Designing an antibody Fv against septation protein SpoVG

The target, bacterial SpoVG: MRPKAKKQQQNQERKEVSKMFEVSRIHRIEGNDTLKAFVDIKVADCVLIKGLRVMATKDDTLFVAMPSQKAEDGKYYPTVKPLSKEANQELQDAVLAAYNE

The starting antibody Fv: VH: QVQLQQSGPRLVRPSQTLSLTCAISGDSVSSSTSSWSWIRQSPSRGLEWLGRTFYYGQFYNDYAVSVKSRITVNPDTSRNQFTLQLNSVTPEDTALYYCARSKGTDFRPIESDFDYWGQGTLVTVSS VL: QSALTQPASVSGSPGQSITISCTGTSSEVRIGEDVNWYQQHPDKAPKVLLYEVSQRPSGVSSRFSGSKSGNTASLTISGLQAEDQADYHCSSVLRNGPIVFGGGTKLTVL

Computed backbone of the complex, before any changes:
């Protein structure tokens, strides 16, 4: 009996889905508890987005922050927005998997 | 116009620390859109990026794996300069050392191209 | 040897076009959007010619052009002139790490 065949098929399907977001570059930052890296990604092999950030919370949980620009009110506003929770999760997973390699 | 002026000793004995300074005019070491690197060149290794410092809310560092245990790059905002310290040098550290700027964007201060370079300092490591 | 491979030397005559290649040697050295080219004359610091594969800084002649195909980037110099005789270096960023340079190419103008 071949339970491994089902797992291999699920792994291939996961790889095909994750090609929407591909990490192009990681610029790692040493010696900081909060900002861990700057990351550039390709979206659908068509658009390069620069300046994503891998950040750590106080509890050392990693997350990906979108590129942001400072407005006249002194606050930072993202210039990139994933259009669904599912798209954001796929982006988060792709970047953090590459960062943890 | 940005200019980078290097200074520092040209002869260093093995096991000592190599120290070089790069003075900046026409930009600021604390610019949030620039990063500041040291690069060396030798016949056997060609050009080799060593490390950088940059400001993004605070100063950060980023070092090549090959020298990571021995290198420090420090900004000095009061003199508008940055320094290289490379500890425990050997004759393999003999090279022409350059400082260089990379111009980033508002979103991040780092890129991989170097648009301004210092004049170079040939450092010899020997007894 | 460097993780980016360049020919050691190339030559051409005035008025001709020449091409210098820069190839990543493994899947970890991917030639992407961050390929840069530098010209270095004897006893001078390198000068950036191209960044992001094909972008020219202000003041760089349009005789210098860049392209990428697969894992190989190319610098093309058209209308070769005596002053183009120099060393040429490519650079890129490894996916997880450092900025790396190719071994350099000596261009001789005959």
């Amino acid at each position: 009996m071949r339970p491994k065949a089902k797992k291999q098929q699920q792994n291939q399907e996961r790889k095909e889905v994750s090609k929407m977001f591909e990490v192009s570059r990681i610029h790692r930052i040493e010696g900081n508890d909060t900002l861990k890296a700057f990351v550039d990604i390709k979206v659908a092999d068509c658009v390069l987005i620069k300046g994503l950030r891998v950040m750590a919370t106080k509890d050392d949980t990693l997350f990906v922050a979108m590129p942001s620009q400072k407005a006249e009110d002194g606050k930072y506003y993202p210039t990139v927005k994933p259009l669904s929770k599912e798209a954001n999760q796929e982006l988060q997973d792709a970047v953090l998997a590459a960062y943890n390699e | 116009q940005v200019q980078l002026q290097q200074s520092g000793p040209r002869l260093v004995r093995p096991s000592q620390t190599l120290s070089l300074t790069c003075a900046i005019s026409g930009d600021s070491v604390s610019s949030s859109t620039s990063s500041w690197s040291w690069i060396r060149q030798s016949p056997s290794r060609g050009l080799e990026w060593l490390g950088r410092t940059f400001y993004y809310g605070q100063f950060y560092n980023d070092y090549a794996v090959s020298v990571k245990s021995r290198i420090t790059v420090n900004p000095d905002t009061s003199r508008n300069q940055f320094t290289l310290q490379l500890n425990s040098v050997t004759p393999e550290d003999t090279a022409l050392y350059y400082c260089a700027r990379s111009k980033g964007t508002d979103f991040r201060p780092i890129e991989s191209d170097f648009d301004y370079w210092g004049q170079g300092t040939l450092v010899t490591v020997s007894s | 040897q460097s993780a980016l491979t360049q020919p050691a030397s190339v030559s051409g005559s005035p008025g001709q076009s020449i091409t210098i290649s820069c190839t990543g040697t493994s899947s970890e050295v991917r030639i992407g959007e961050d390929v840069n080219w530098y010209q270095q004359h004897p006893d001078k610091a390198p000068k950036v010619l191209l960044y992001e594969v094909s972008q020219r800084p202000s003041g760089v002649s349009s005789r210098f052009s860049g392209s990428k195909s697969g894992n190989t980037a190319s610098l093309t110099i058209s209308g070769l002139q005596a002053e183009d005789q120099a060393d040429y270096h490519c650079s890129s960023v490894l996916r997880n790490g450092p900025i790396v340079f190719g071994g350099g190419t000596k261009l001789t103008v005959l």

The site lies mainly on the target's strands. A hydrophobic patch of Ile29, Leu35 and Phe38 is accompanied by His27, acidic Asp40 and basic Arg25, Lys50 and Arg53, with further contacts around Ser68 and Glu101.

Binder residues are marked HC (heavy chain) or LC (light chain), and unmarked residues belong to the target. Numbering is sequential along each chain. All structures and outcomes here are model predictions, and experiments might show something different. Each trial edits the parent sequence, meaning the best design so far.

1. HC Tyr56 rests against Leu35, Phe38 and Arg53, HC Asn61 grazes Ile29 and Glu30, and HC Pro109 meets Phe38. Is HC Tyr56Leu + HC Asn61Phe + HC Pro109Ser harmful or helpful? Result: Very harmful, the prediction suggests. The variant cannot be placed reliably on the target, so there are no new contacts to explain the loss.

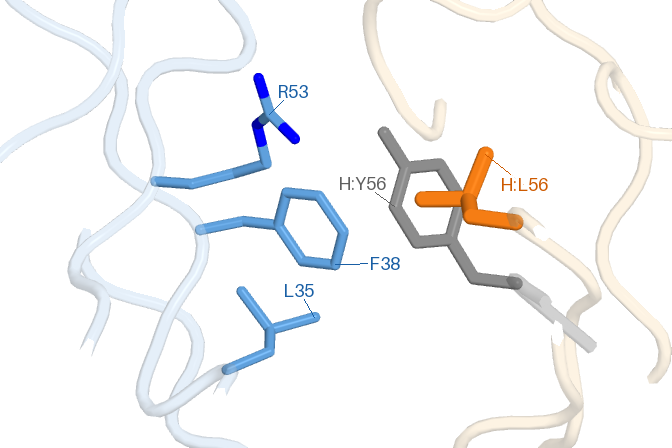
HC Tyr56Leu beside Leu35, Phe38 and Arg53, with the old side chain gray, the new one orange and target residues blue. These views use one predicted model apiece and draw its polar contacts as dashes; the text follows the consensus of the predictions, so the two can differ.

2. HC Arg108, in CDR-H3, lies against Phe38, Lys50 and Gly51 and forms a salt bridge with Asp40. Does the HC Arg108Tyr variant still hold onto the target as well as before? Result: Yes, and it is predicted to hold better, so it becomes the parent sequence. Tyrosine keeps those neighbors and hydrogen-bonds to Arg25 and Asp40. It probably helps by satisfying Asp40 without placing a positive charge beside Lys50.

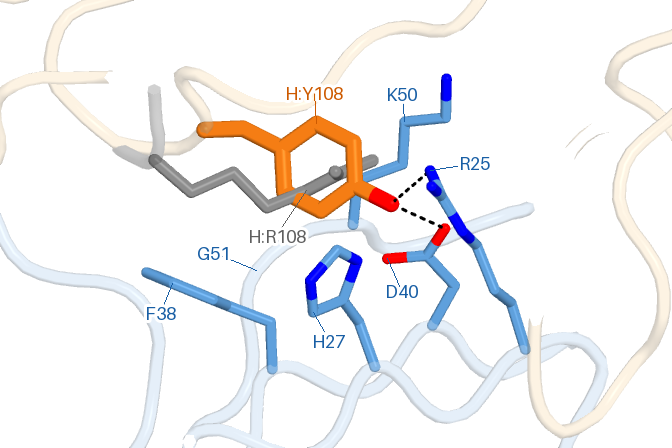
HC Arg108Tyr among Arg25, Phe38, Asp40, Lys50 and Gly51.

3. HC Glu111 forms a salt bridge with Lys50. You need a binder at least as good as the parent sequence: does HC Glu111Trp clear that bar? Result: No, its predicted binding falls far short. Tryptophan touches Lys50 but cannot pair with its charge, and HC Pro109 loses Phe38. Both the missing acid and the added bulk may contribute.

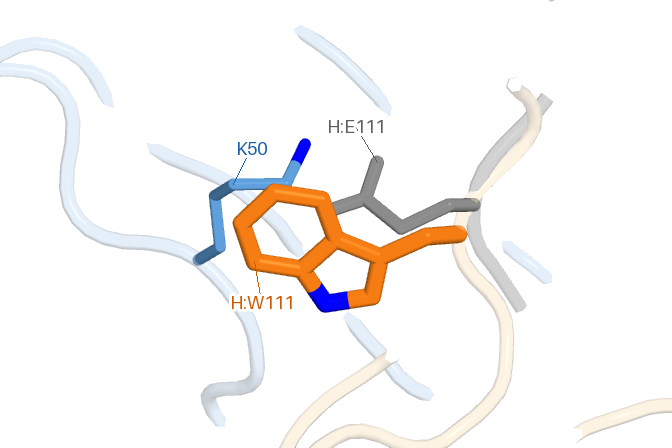
HC Glu111Trp beside Lys50.

4. HC Phe107 touches Ser68 and Gln69, and LC Glu52 pairs with Lys50. LC Arg95 pairs with Glu101 and bonds backbone to backbone with Ile26. Is HC Phe107Leu + LC Glu52Arg + LC Arg95Tyr a good or bad idea? Result: A bad idea; predicted binding drops. The leucine adds Pro67 and the tyrosine lies along Val23 to Ile26, but the Glu101 bridge disappears. Lys50 also loses both LC Glu52 and HC Glu111 as partners, a likely cost.

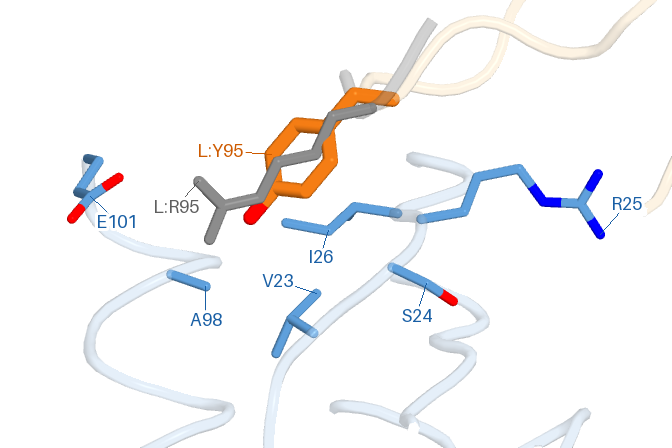
LC Arg95Tyr with Val23 to Ile26 and Glu101.

5. HC Tyr56 covers Leu35 and Phe38, HC Tyr60 touches Ile29 and hydrogen-bonds to Asn32, and HC Phe107 meets Ser68 and Gln69. What is the verdict on HC Tyr56Leu + HC Tyr60Asn + HC Phe107Arg? Result: Favorable, with much stronger predicted binding, and all three edits carry forward. The smaller residues make less contact, while the arginine bonds to Ser68 and leans on Tyr76 despite nearby Arg53. HC Asp106 and HC Gln58 gain hydrogen bonds too. This polar network may explain the gain, though no edit is isolated.

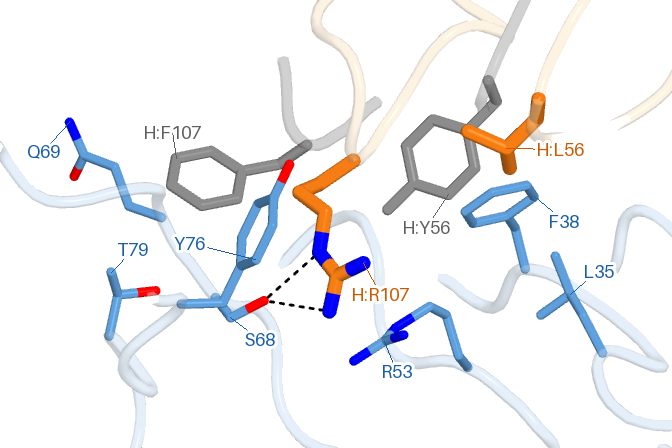
HC Phe107Arg and HC Tyr56Leu with Leu35, Phe38, Arg53, Ser68 and Tyr76.

6. HC Arg52 hydrogen-bonds to His27 near Arg25, HC Asp106 bonds to Tyr76, and LC Asn96 brushes Ile26 and Arg28. True or false: HC Arg52Phe + HC Asp106Tyr + LC Asn96Asp weakens binding? Result: True, modelled binding becomes far weaker. The phenylalanine touches His27 without bonding, while the tyrosine keeps the Tyr76 bond and reaches Lys70. The aspartate pairs with Arg28 but approaches Glu101. That repulsion and the lost His27 bond may outweigh the additions.

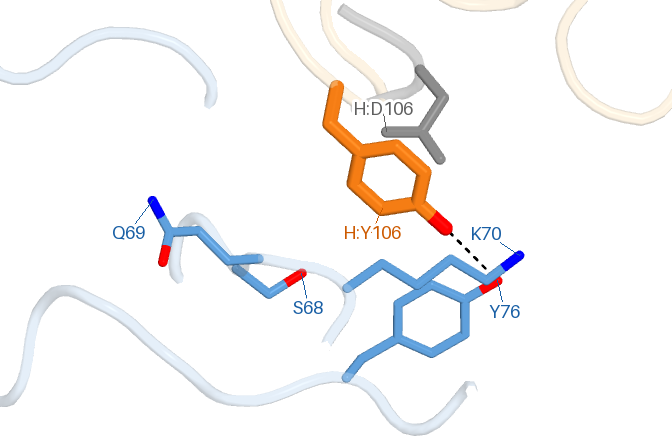
HC Asp106Tyr near Lys70 and Tyr76.

7. HC Arg107 bonds to Ser68 and rests on Tyr76, close to Arg53. Is HC Arg107Thr harmful or helpful? Result: Very harmful, according to the prediction. Threonine bonds to the Ser68 backbone and still touches Tyr76, but HC Asp106 and HC Gln58 lose their hydrogen bonds, and HC Phe54 leaves His27. In this parent sequence, arginine seems to support contacts beyond its own.

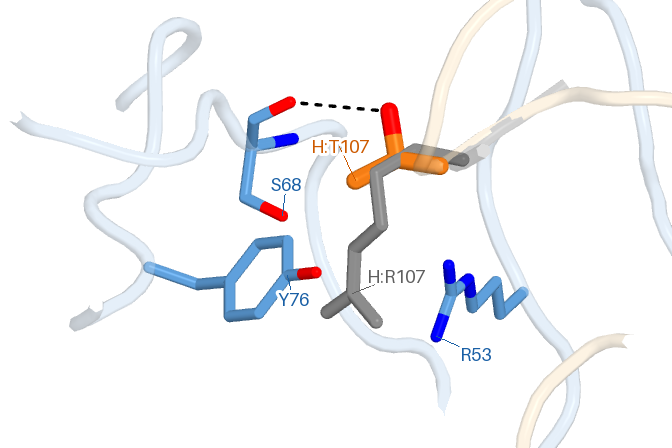
HC Arg107Thr with Arg53, Ser68 and Tyr76.

8. HC Asp106 bonds to Tyr76, HC Tyr108 to Arg25 and Asp40, and LC Arg95 to Val23, Ile26 and Glu101. Does the HC Asp106Met + HC Tyr108Gly + LC Arg95Lys variant hold on as well as before? Result: No, it is expected to hold far less well. Methionine only skims the target, glycine makes no lasting contact, and lysine keeps the Ile26 backbone bond but misses Glu101. Removing the tyrosine ring is a plausible cause among several.

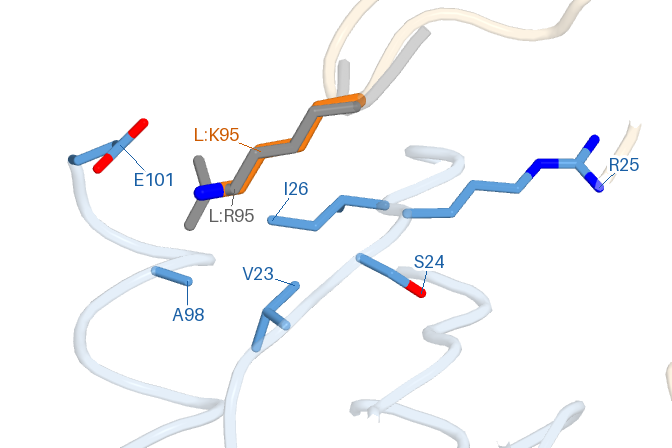
LC Arg95Lys with Val23, Ile26 and Glu101.

9. HC Phe54 touches His27 and Ile29, HC Leu56 touches Phe38, and HC Arg107 engages Ser68 and Tyr76. What is the verdict on HC Phe54Tyr + HC Leu56Tyr + HC Arg107Thr? Result: Favorable, with stronger computed binding, making this the parent sequence. HC Tyr54 hydrogen-bonds to His27, HC Tyr56 spans Leu35 and Phe38, and HC Thr107 bonds to the Ser68 backbone. Since the threonine alone fares badly in trial 7, the two CDR-H2 edits together appear to more than compensate.

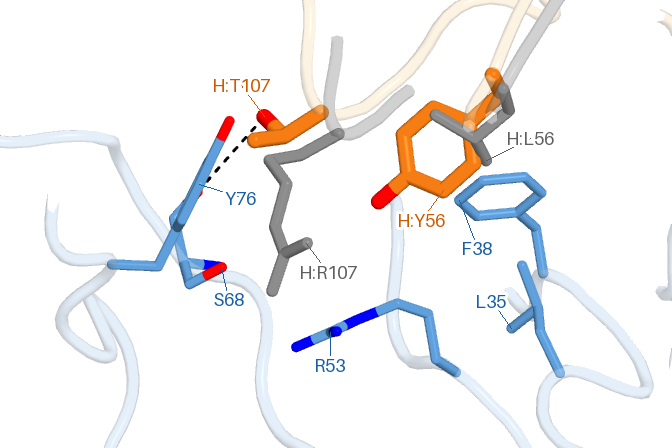
HC Arg107Thr and HC Leu56Tyr with Leu35, Phe38, Ser68 and Tyr76.

10. HC Pro109 sits against Phe38. Is HC Pro109Asp a good or bad idea? Result: A bad idea; predicted binding drops sharply. Aspartate leaves Phe38 for a salt bridge with Lys50, while HC Thr107 loses Ser68 and Tyr76 and HC Tyr108 loses its Arg25 bond. Proline's rigid ring probably holds CDR-H3 in a shape worth more than another charge pair.

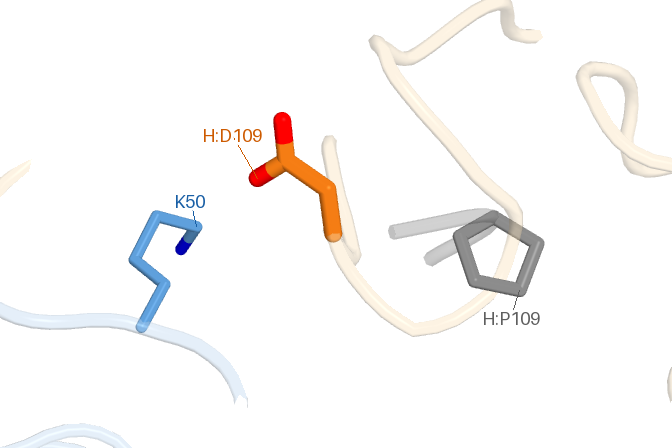
HC Pro109Asp beside Lys50, with the old binder overlaid on the new pose.

11. HC Asn60 grazes Ile29, HC Thr107 engages Ser68 and Tyr76, and HC Pro109 meets Phe38. What is the verdict on HC Asn60Val + HC Thr107Leu + HC Pro109Met? Result: Unfavorable, with far weaker predicted binding. Valine settles against Ile29, leucine touches Ser68, Gln69 and Thr79 without a hydrogen bond, and methionine finds no stable partner. Losing the proline may again matter, but its share cannot be separated.

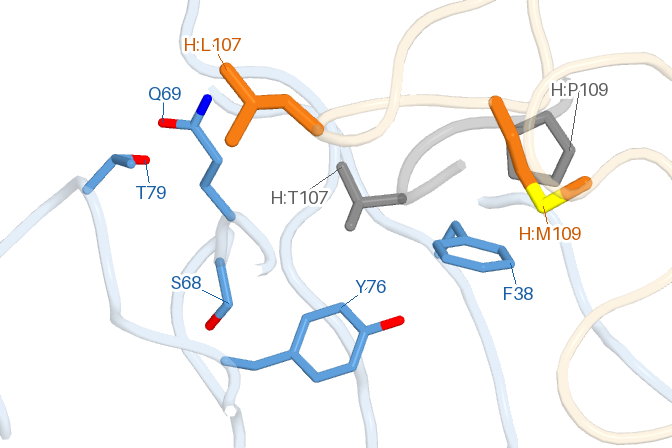
HC Thr107Leu and HC Pro109Met with Phe38, Ser68, Gln69, Tyr76 and Thr79.

12. HC Asn60 brushes Ile29, HC Thr107 meets Ser68 and Tyr76, and LC Glu33 touches Leu48 and pairs with Lys42. True or false: HC Asn60Arg + HC Thr107Arg + LC Glu33Leu weakens binding? Result: True, computed binding is weaker. HC Arg60 gains a salt bridge with Asp33, and HC Arg107 keeps both partners but sits near Arg53. The leucine retains contact without the Lys42 bridge. These last two charge effects may account for the decline.

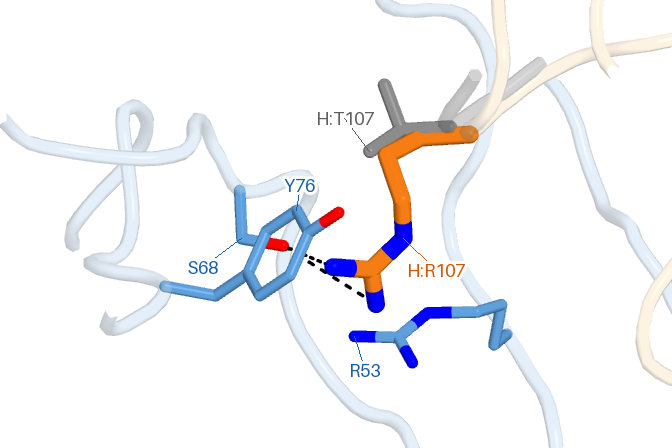
HC Thr107Arg with Arg53, Ser68 and Tyr76.

13. HC Ile110 nestles among Arg25, His27 and Phe38, HC Glu111 pairs with Lys50, and LC Val93 touches Arg25. Is HC Ile110Leu + HC Glu111Asp + LC Val93Glu harmful or helpful? Result: Very harmful to predicted binding. The aspartate keeps Lys50 and the new glutamate pairs with Arg25, but leucine holds Arg25 only through its backbone, and LC Glu52 loses Lys50. Precise side-chain shape may count here, although the contacts only partly explain so large a loss.

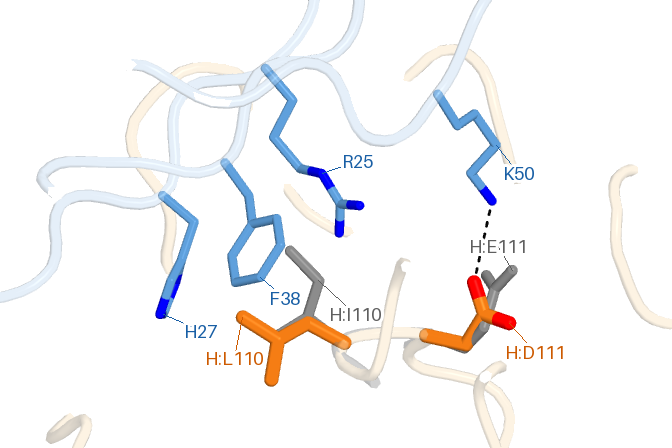
HC Ile110Leu and HC Glu111Asp with Arg25, His27, Phe38 and Lys50.

14. HC Asp106 skims Lys70 and Tyr76, HC Thr107 engages Ser68 and Tyr76, and LC Asn96 grazes Ile26 and Arg28. Does the HC Asp106Asn + HC Thr107Val + LC Asn96Tyr variant hold on as well as before? Result: No, its modelled hold is much weaker. The asparagine stays peripheral and the tyrosine bonds to Ala98 and Glu101. Valine, lacking threonine's hydroxyl, shifts to Pro67 and Gln69, so the lost Ser68 bond is one suspect.

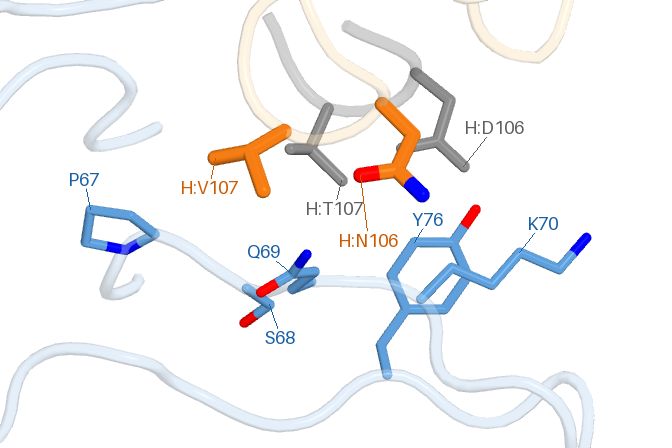
HC Thr107Val and HC Asp106Asn with Pro67 to Lys70 and Tyr76.

15. HC Tyr54 bonds to His27, HC Asn60 brushes Ile29, and LC Val93 touches Arg25. Does HC Tyr54Phe + HC Asn60Tyr + LC Val93Asp at least match the parent sequence? Result: No, it is predicted to fall far short. Phenylalanine trades His27 for Ile29 and Phe38, tyrosine covers Ile29, Asn32 and Leu35, and aspartate bonds to Arg25 and His27. These plentiful contacts do not explain the loss, though stripping water from an acid may be costly.

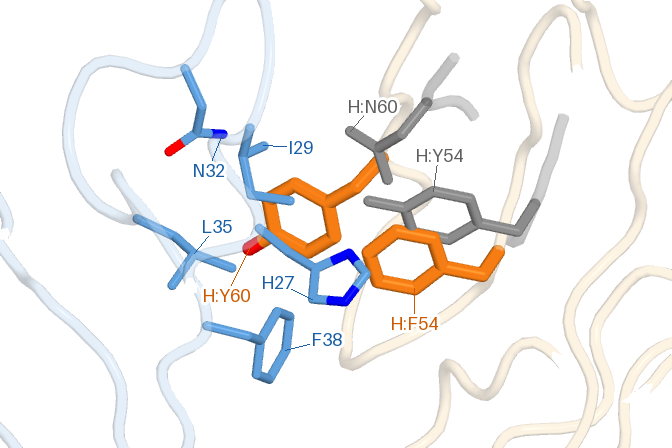
HC Tyr54Phe and HC Asn60Tyr with His27, Ile29, Asn32, Leu35 and Phe38.

16. HC Asn60 skims Ile29, LC Arg95 bonds to Val23, Ile26 and Glu101, and LC Pro98 has no regular target partner. Is HC Asn60Tyr + LC Arg95Phe + LC Pro98Lys a good or bad idea? Result: A bad idea; computed affinity falls steeply. Tyrosine bonds to Asn32, phenylalanine lies along Val23 to Ile26, and lysine finds no partner. The Glu101 bridge and HC Tyr54's bond to His27 vanish, and removing proline may also loosen CDR-L3.

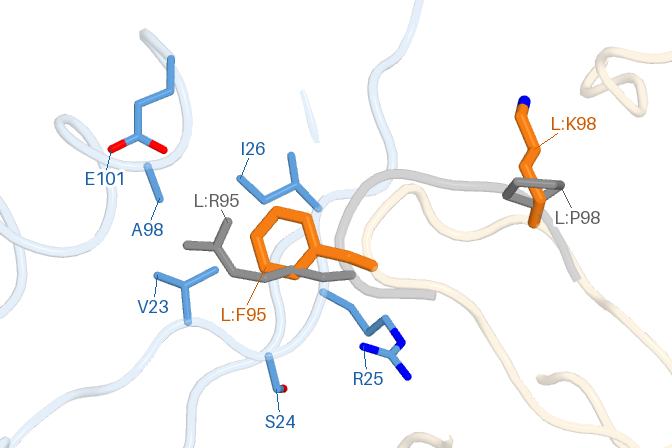
LC Arg95Phe and LC Pro98Lys with Val23 to Ile26 and Glu101.

17. HC Tyr56 covers Leu35 and Phe38, HC Tyr108 bonds to Arg25 and Asp40, and HC Ile110 meets Arg25, His27 and Phe38. What is the verdict on HC Tyr56Phe + HC Tyr108Ile + HC Ile110His? Result: Unfavorable, with much weaker predicted binding. Phenylalanine preserves its contacts, but isoleucine reaches only Lys50 and Gly51, and histidine holds Arg25 by the backbone alone. Poorer engagement of Arg25 and Asp40 is the likely reason.

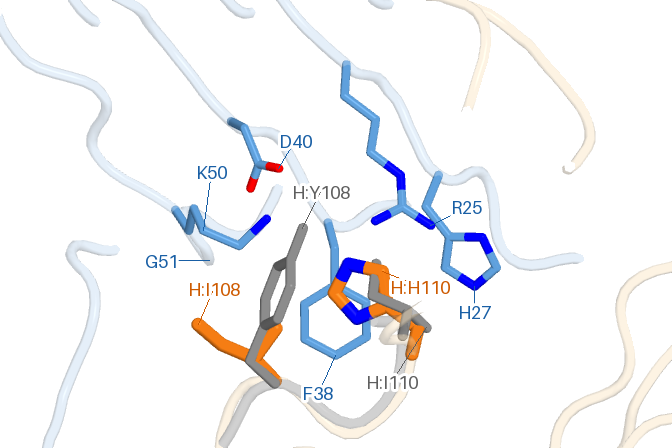
HC Tyr108Ile and HC Ile110His with Arg25, His27, Phe38, Asp40 and Lys50.

18. HC Tyr56 spans Leu35 and Phe38, HC Gln58 grazes Gly31 and Asn32, and LC Arg95 bonds to Val23, Ile26 and Glu101. True or false: HC Tyr56Val + HC Gln58Ser + LC Arg95Tyr weakens binding? Result: True, predicted binding weakens. Valine reaches only Phe38, serine makes no lasting contact, and tyrosine lies against Val23, Ser24 and Ile26. Giving up Leu35 and Glu101 probably contributes.

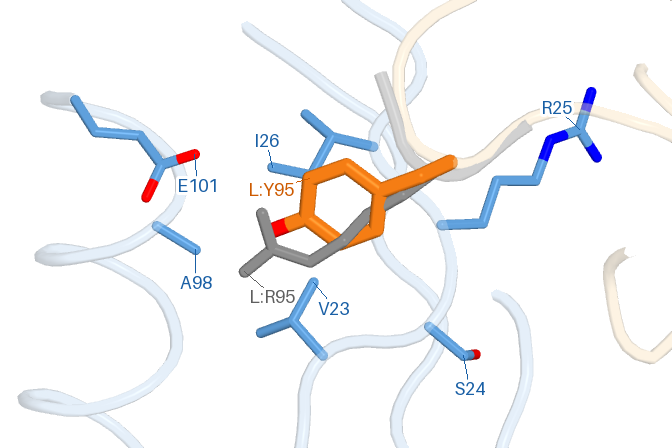
LC Arg95Tyr with Val23, Ser24, Ile26 and Glu101.

The best design comes from trial 9 and is predicted to bind far better than the start, with a confidently modelled interface. Its net edits are HC Phe54Tyr + HC Tyr60Asn + HC Phe107Thr + HC Arg108Tyr.

Its sequence: VH: QVQLQQSGPRLVRPSQTLSLTCAISGDSVSSSTSSWSWIRQSPSRGLEWLGRTYYYGQFNNDYAVSVKSRITVNPDTSRNQFTLQLNSVTPEDTALYYCARSKGTDTYPIESDFDYWGQGTLVTVSS VL: QSALTQPASVSGSPGQSITISCTGTSSEVRIGEDVNWYQQHPDKAPKVLLYEVSQRPSGVSSRFSGSKSGNTASLTISGLQAEDQADYHCSSVLRNGPIVFGGGTKLTVL

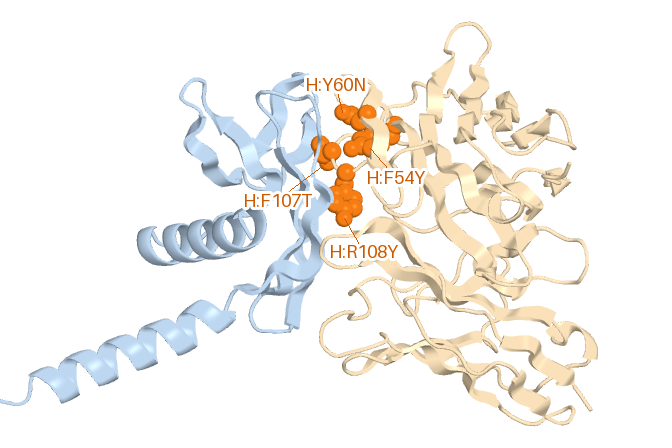
The whole final complex, with the target pale blue, the binder pale orange and side chains that differ from the start as orange spheres.

The predictions favor an interface centered on CDR-H3: tyrosine at HC 108 to bond with Arg25 and Asp40, proline at HC 109 against Phe38, and glutamate at HC 111 facing Lys50. Single edits support each choice, and argue against arginine, aspartate and tryptophan at those respective positions. HC 107 does best with a polar side chain that bonds to Ser68 and touches Tyr76, with threonine succeeding only alongside tyrosines at HC 54 and HC 56.

Combined edits give less certain support to isoleucine at HC 110, valine at LC 93, acids at LC 33 and LC 52 for Lys42 and Lys50, and arginine at LC 95 for Glu101. The predictions discourage trading these salt bridges for hydrophobic contact, or adding new charge pairs at the expense of a loop's existing fit.